A phenylalanine sits in a strand near the end of the target's chain, flanked by isoleucines and followed by an acidic tail. The target is a bacterial SMI1/KNR4 family protein, possibly a single domain of it, and the binder is a 93-residue miniprotein. All structures and outcomes here are a model's predictions, not laboratory measurements.

The target: MKANLRKLVEIGSHHLGPDGARFPEDIVHMAGALHKELEELLALKNGFFVFESALHIFPLGPASEGYDLGPWNSNDLWRAEYGDMAVGSLFFAEDIFGEQFCLREGRVWRFDPETGEYERVATNLEGWARRILQNYEEETGYPLAHAWQETHGRLPLRERLLPKMPFVLGGEYNVENLYAQDAVKGMKSRAYLARQIRDLPDGAQIQFEITDD

The starting binder: MLLKAVALFLARVKELLREHGVSARVLMEFGKDEDGYRYVILDFEFPNGSTATVLFRSTDADGREVEVELVSADDPELAEIMEEAVREVRERL

That phenylalanine is the target's Phe208. The binder's first strand pairs with the strand carrying it, while the binder's first helix runs from the target's Glu117 past Phe167 to Glu172. Below, residues numbered 99 and up are the target's, and lower numbers are the binder's. Each candidate applies its swaps to the running best and is compared with it.

Can Leu8→Trp, Ser23→Gly and Leu27→Ile be regarded as good for engaging the target? Yes, they are predicted to help. In the helix, Trp8 trades a faint touch on Tyr173 for one on Glu119. Loop residue 23 stops packing on Thr211, and strand residue 27 keeps Gln205 but leaves Gln207. Elsewhere, Lys4 gains a salt bridge to Asp112. Isoleucine suits strands, which may contribute, but no swap can be singled out. This candidate becomes the running best.

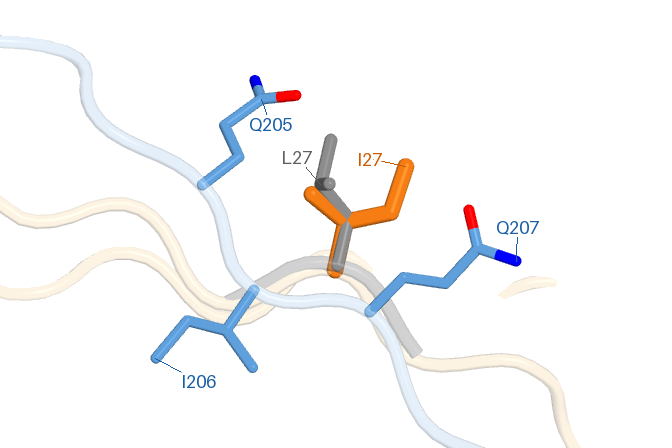
Leu27→Ile beside the target's Gln205 and Gln207, with the old side chain gray, the new one orange and target residues blue. Here and below, any dashes link polar atoms that lie close in one sampled model; only those that persist from model to model count as bonds in the text.

What would you expect Gly21→Glu, Val26→Ala and Glu29→Tyr to do to binding? Probably weaken it greatly, the model says. In the strand, Ala26 keeps its backbone bond and packing with Phe208 but no longer reaches Ile210, and Tyr29 holds Gln205 while losing Gly203. Glu21 only grazes Asp212, now with a like charge. Thinner hydrophobic packing is one plausible cause.

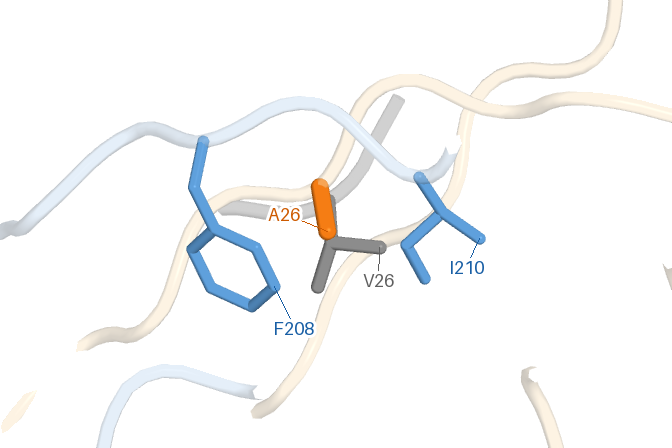
Val26→Ala with the target's Phe208 and Ile210.

Could Gly23→Tyr, Ala24→Trp and Arg64→His cost the binder some grip? Yes, the predicted grip loosens. Tyr23 adds a hydrogen bond to Glu209, and Trp24, at the start of the strand, packs on Ile210, but Leu17 loses Ile210 and Lys14 loses Gly170. In a distant loop, His64 exchanges a salt bridge to Glu105 for a hydrogen bond to Tyr118's backbone. The added bulk may displace the helix.

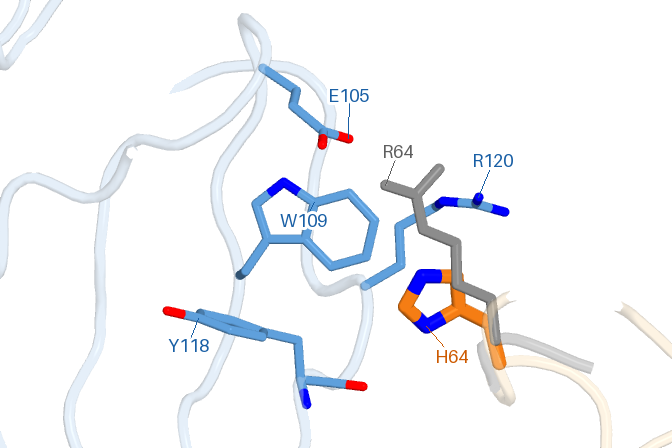
Arg64→His among the target's Glu105, Trp109, Tyr118 and Arg120.

Are Leu3→Ile, Arg38→Tyr and Arg64→Glu beneficial? No, they are predicted to be highly detrimental, and the model cannot place the binder reliably. Leu3 had nestled against Thr115, Glu117 and Val168, Arg38 had skimmed Glu117 from the second strand, and Arg64 had paired with Glu105. Removing positive charge near an acidic surface could be responsible, as could a branched residue that suits helices less well.

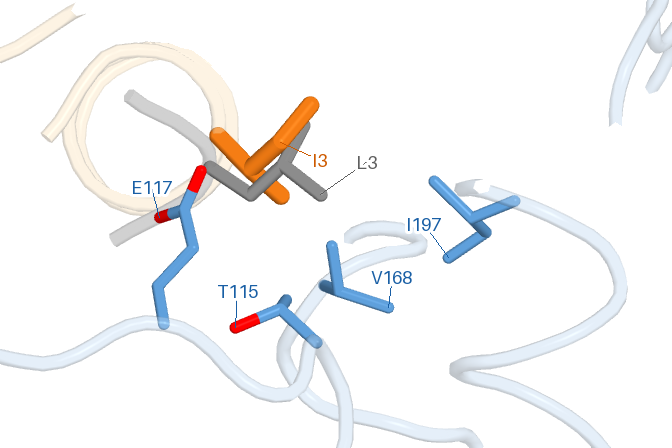
Leu3→Ile near the target's Thr115, Glu117 and Val168.

How might Ala7→Tyr, Phe30→Ser and Gly31→Ser affect binding strength? They probably weaken it severely, with no dependable complex predicted. Ala7 had rested on Phe167, and Phe30 had covered Leu200 and Ile206 toward the strand's far end, while Gly31 made little contact. Serine cannot replace that hydrophobic cover, and tyrosine may crowd the helix, though either explanation is an inference.

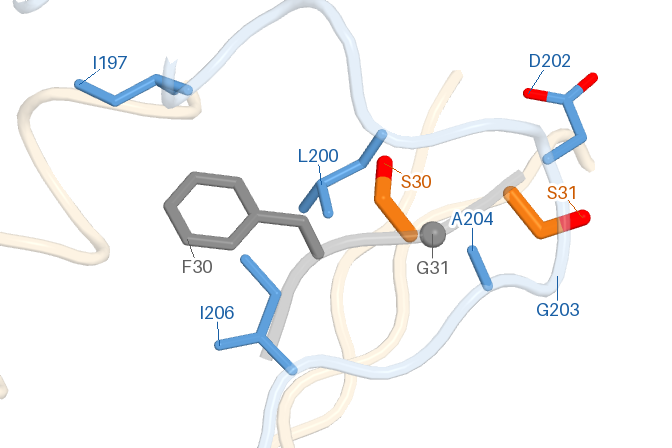
Phe30→Ser and Gly31→Ser near the target's Leu200, Gly203 and Ile206.

Could Arg18→Lys loosen the binder's hold? No, the predicted hold stays about the same. From the helix, lysine forms the same salt bridge with Glu172 and the same packing on Asp213. Either positive side chain seems to serve, and the running best keeps arginine.

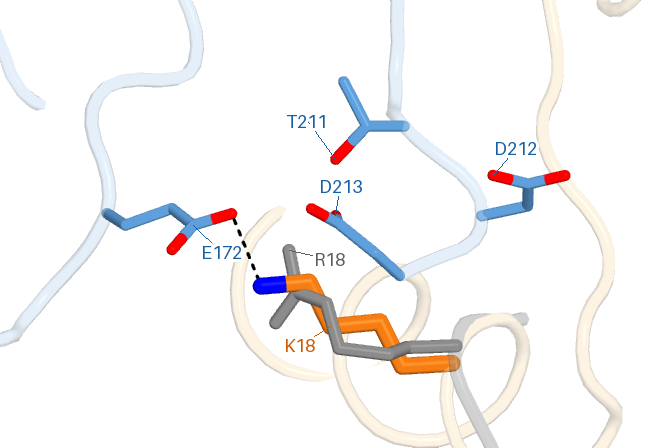
Arg18→Lys with the target's Glu172 and Asp213.

Do Ile27→Phe, Lys32→Phe and Glu65→Arg improve engagement? No, the prediction is far worse. Phe27 extends its packing to Gln207, and Phe32 gains packing and a backbone hydrogen bond at Asp202, while Arg65 loses a faint loop contact with Arg120. The hydrogen bonds from Leu2 to Glu117 and from Glu29 to Gln205 disappear, but these shifts hardly explain so large a drop.

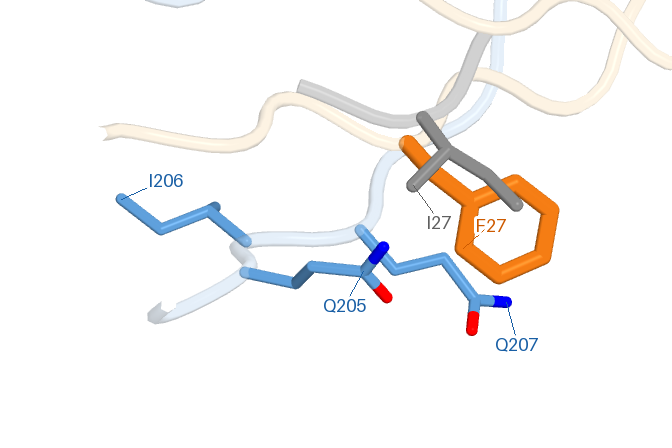
Ile27→Phe beside the target's Gln205 and Gln207.

What should we expect from Leu2→Ile, Leu3→Tyr and Lys4→Glu? Much weaker predicted binding, with no trustworthy placement. These residues open the helix, where their backbone had hydrogen-bonded to Glu117. Glu4 brings negative charge to where lysine paired with Glu99 and Asp112, and Tyr3 may be too large for leucine's niche.

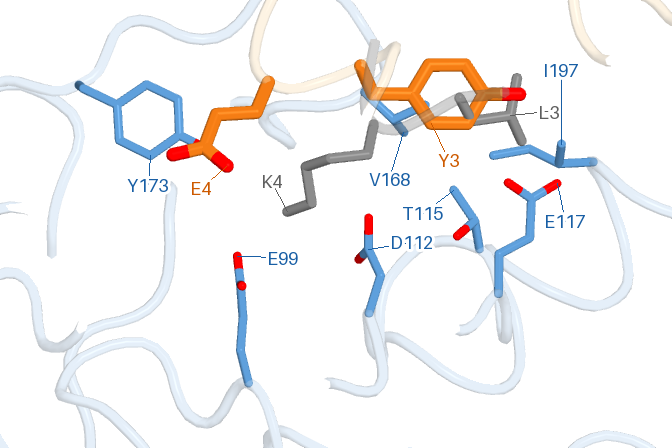
Leu3→Tyr and Lys4→Glu near the target's Glu99, Asp112, Glu117 and Val168.

Could Met1→Ile, Lys14→Leu and Arg25→Lys cost any grip? Yes, the modelled grip loosens sharply. Ile1 and Lys25 preserve their predecessors' contacts. In the helix, Leu14 packs on Glu172 and Ile210 but cannot donate lysine's hydrogen bond to the backbone of Gly170, and Leu17 slips off Ile210. That makes position 14 the leading suspect.

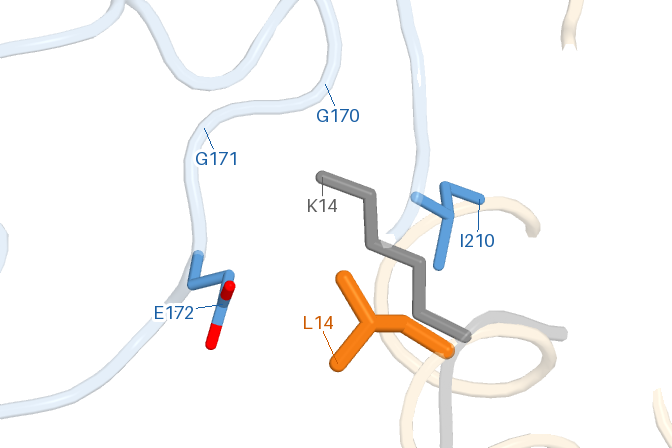
Lys14→Leu with the target's Gly170, Glu172 and Ile210.

Can Ala24→Ile, Ile27→Ser and Lys32→Trp count as helpful? No, they are predicted to do great harm, leaving the binder's position uncertain. All lie along the pairing strand, where Ala24 had bonded to Ile210's backbone, Ile27 had packed on Gln205 and Lys32 had brushed Asp202. Crowding at 24 or a less stable strand with Ser27 could be to blame.

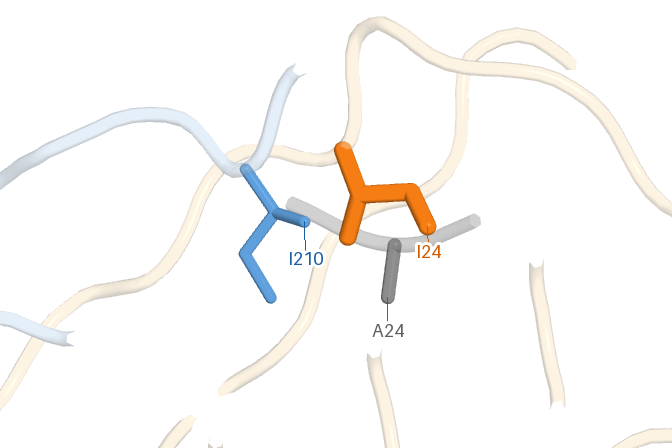
Ala24→Ile next to the target's Ile210.

What would Lys4→Ile do to binding, if anything? Probably strengthen it, according to the model. The salt bridges to Glu99 and Asp112 go, but isoleucine packs on Asp112, Glu117 and Tyr118 and retains the backbone bond to Glu117. Further along the helix, Trp8 settles on Glu119 and Lys14 pairs with Glu172. Close packing apparently outweighs charge here, and Ile4 joins the running best.

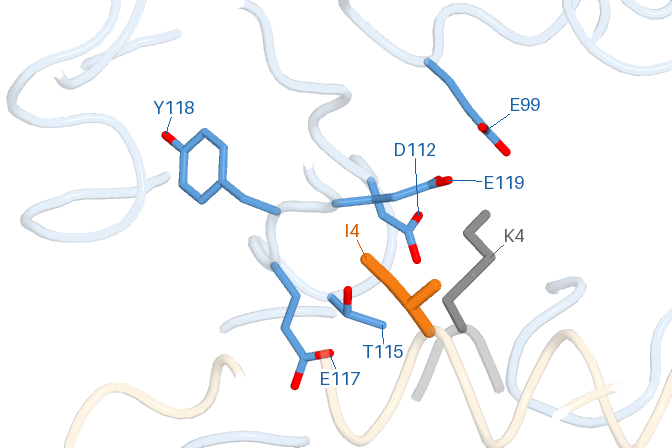
Lys4→Ile among the target's Glu99, Asp112, Glu117 and Tyr118.

Could Arg25→Lys by itself loosen the grip? No, the computed grip is about as before. Lysine still lies against Gln207, though without arginine's hydrogen bond, which therefore seems dispensable. This suggests the swap was not the main trouble when it accompanied Leu14. Arg25 stays.

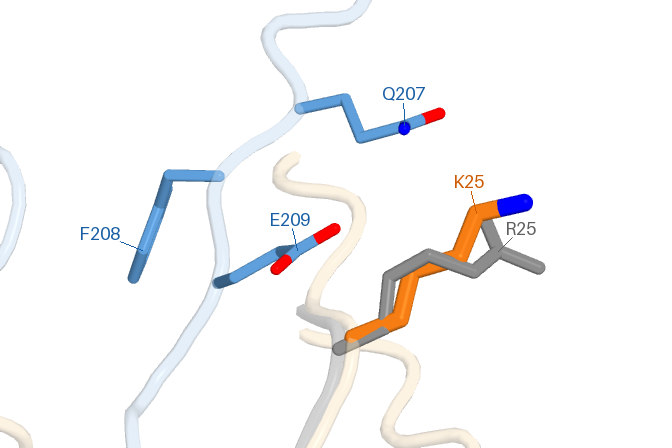
Arg25→Lys beside the target's Gln207 and Glu209.

Is Ala24→Val good for engagement? No, it is predicted to be detrimental. Valine keeps the backbone bond to Ile210 and adds packing there, but Leu17 loses Ile210 and Arg18 loses its hydrogen bond to Thr211's backbone. Trp24 came with the same loss at Leu17, so larger side chains here may nudge the helix away.

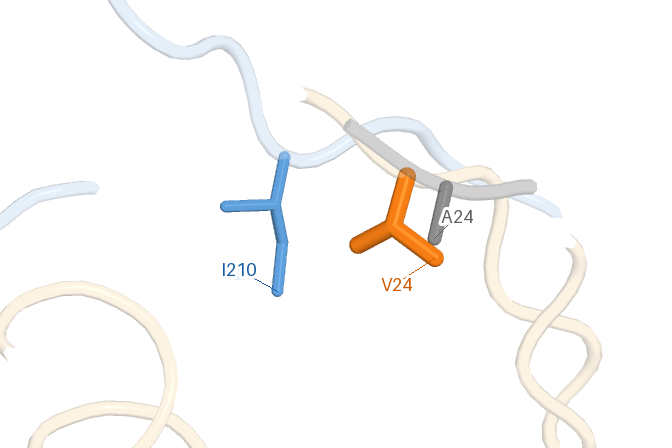
Ala24→Val next to the target's Ile210.

What effect would you expect from Val22→Ser? Probably none, going by the prediction. In the loop before the strand, valine only skims Thr211 and Asp212, and serine only skims Asp212. There seems to be little at stake, and Val22 remains.

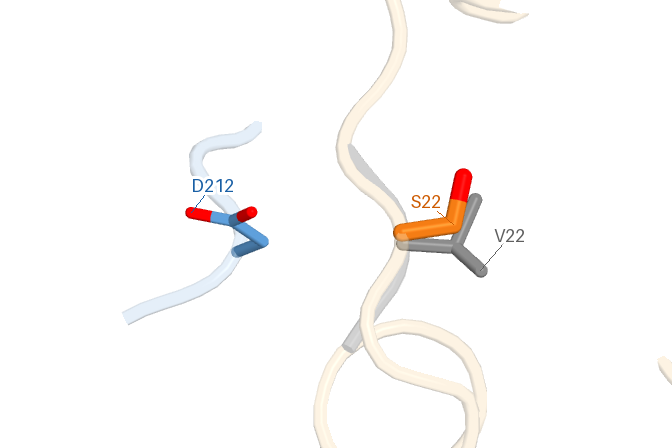
Val22→Ser near the target's Asp212.

Might Ala11→Gly, Lys14→Arg and Val22→Ile cost the binder its hold? No, the predicted hold is roughly unchanged. Gly11 gives up the helix's contact with Tyr173, and Ile22 stays peripheral. Arg14 maintains both the hydrogen bond to Gly170 and the salt bridge to Glu172, consistent with this spot favoring a long, positive donor. None of these swaps is kept.

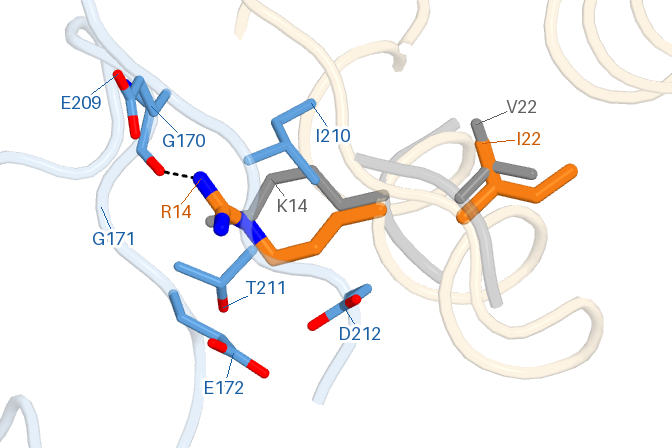
Lys14→Arg and Val22→Ile near the target's Gly170, Glu172, Ile210 and Asp212.

Can Arg18→Val, Phe30→Met and Lys32→Pro be regarded as beneficial? No, the modelled result is much poorer. Val18 forfeits the salt bridge to Glu172 and the hydrogen bond to Thr211. Met30 keeps its backbone pairing and touches Leu200, but misses Ile197 and Ile206. Pro32 packs on Asp202, while Lys14 shifts from Gly170 to Thr211. The lost charge and the lost ring could both matter.

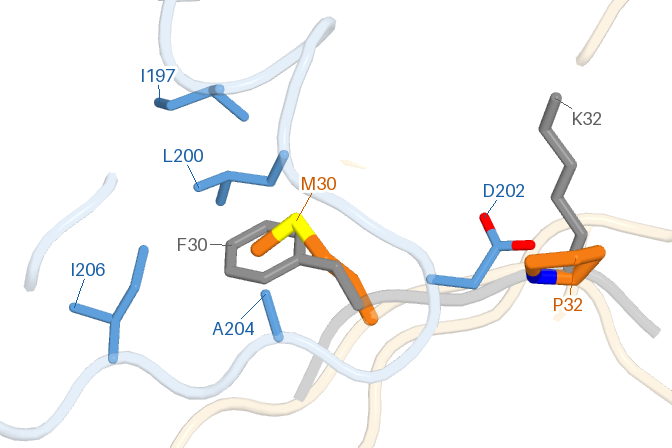
Phe30→Met and Lys32→Pro near the target's Ile197, Leu200, Asp202 and Ile206.

How would Arg25→Leu, Phe30→Gln and Phe44→Met change binding? They probably weaken it, the model indicates. Leu25 packs on Gln207 without a hydrogen bond, and Met44, in the second strand, loses a faint touch on Ile210. Gln30 bonds to Ile197's backbone but abandons the packing on Ile197, Leu200 and Ile206. A polar contact looks like a poor substitute on this oily patch, although the swap is not tested alone.

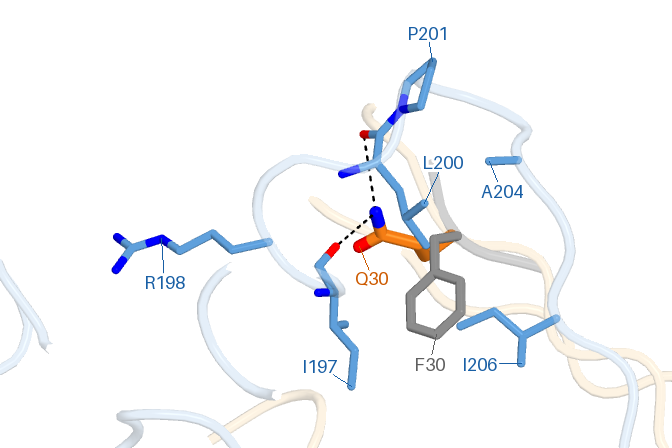
Phe30→Gln with the target's Ile197, Leu200 and Ile206.

Could Ala7→Lys cost the binder some grip? No, the predicted grip tightens. In the running best, this helix alanine merely grazes Val168. Lysine packs on Phe167, Val168 and Asp112 and forms salt bridges with Asp112 and Glu114. Its flexible stem and charged tip seem to match this mixed surface in a way tyrosine may not. The swap is kept.

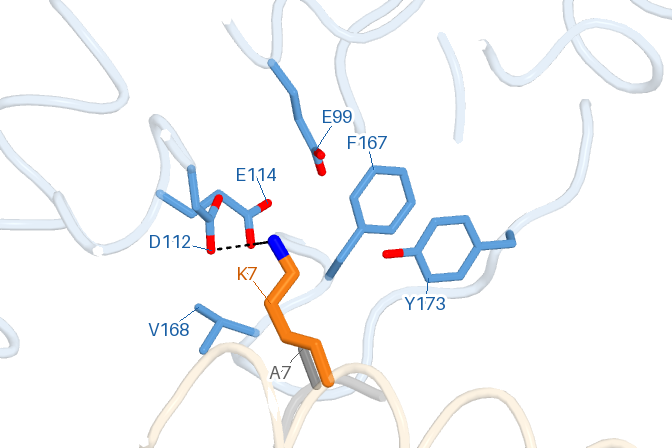
Ala7→Lys among the target's Asp112, Glu114, Phe167 and Val168.

That candidate is the overall best, carrying Lys4→Ile, Ala7→Lys, Leu8→Trp, Ser23→Gly and Leu27→Ile. It is predicted to bind far better than the starting design, with a confidently modelled interface.

The final binder: MLLIAVKWFLARVKELLREHGVGARVIMEFGKDEDGYRYVILDFEFPNGSTATVLFRSTDADGREVEVELVSADDPELAEIMEEAVREVRERL

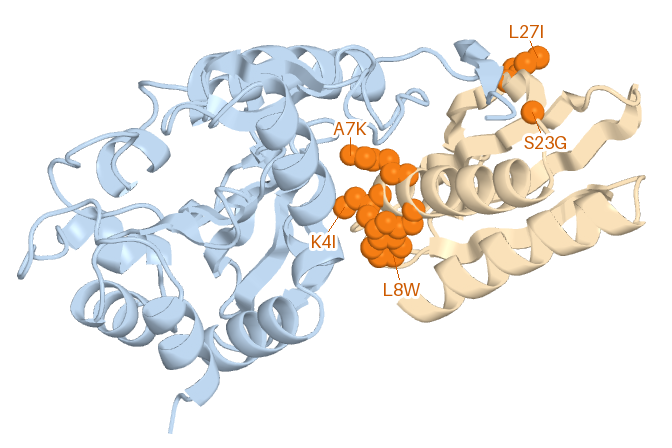
The final complex, with the target pale blue, the binder pale orange and side chains that differ from the start as orange spheres.

For this target, the predictions favor a binder strand whose backbone pairs with the stretch from Gly203 to Ile210. It carries Val26 against Phe208 and Ile210, the aromatic Phe30 over Ile197, Leu200 and Ile206, and a small alanine at 24, which appears to leave room for Leu17. The helix does best with its opening backbone bonded to Glu117, hydrophobic Leu3 and Ile4 packed nearby, and Lys7 reaching Asp112 and Glu114. Positions 14 and 18 take lysine or arginine to meet Glu172, while 22 and 25 tolerate modest changes.

The predictions most directly discourage enlarging position 24. With less certainty, because those swaps came in groups, they also discourage shrinking Val26, replacing Phe30, removing the charge at 14, 18 or 64, and placing an acid at 4.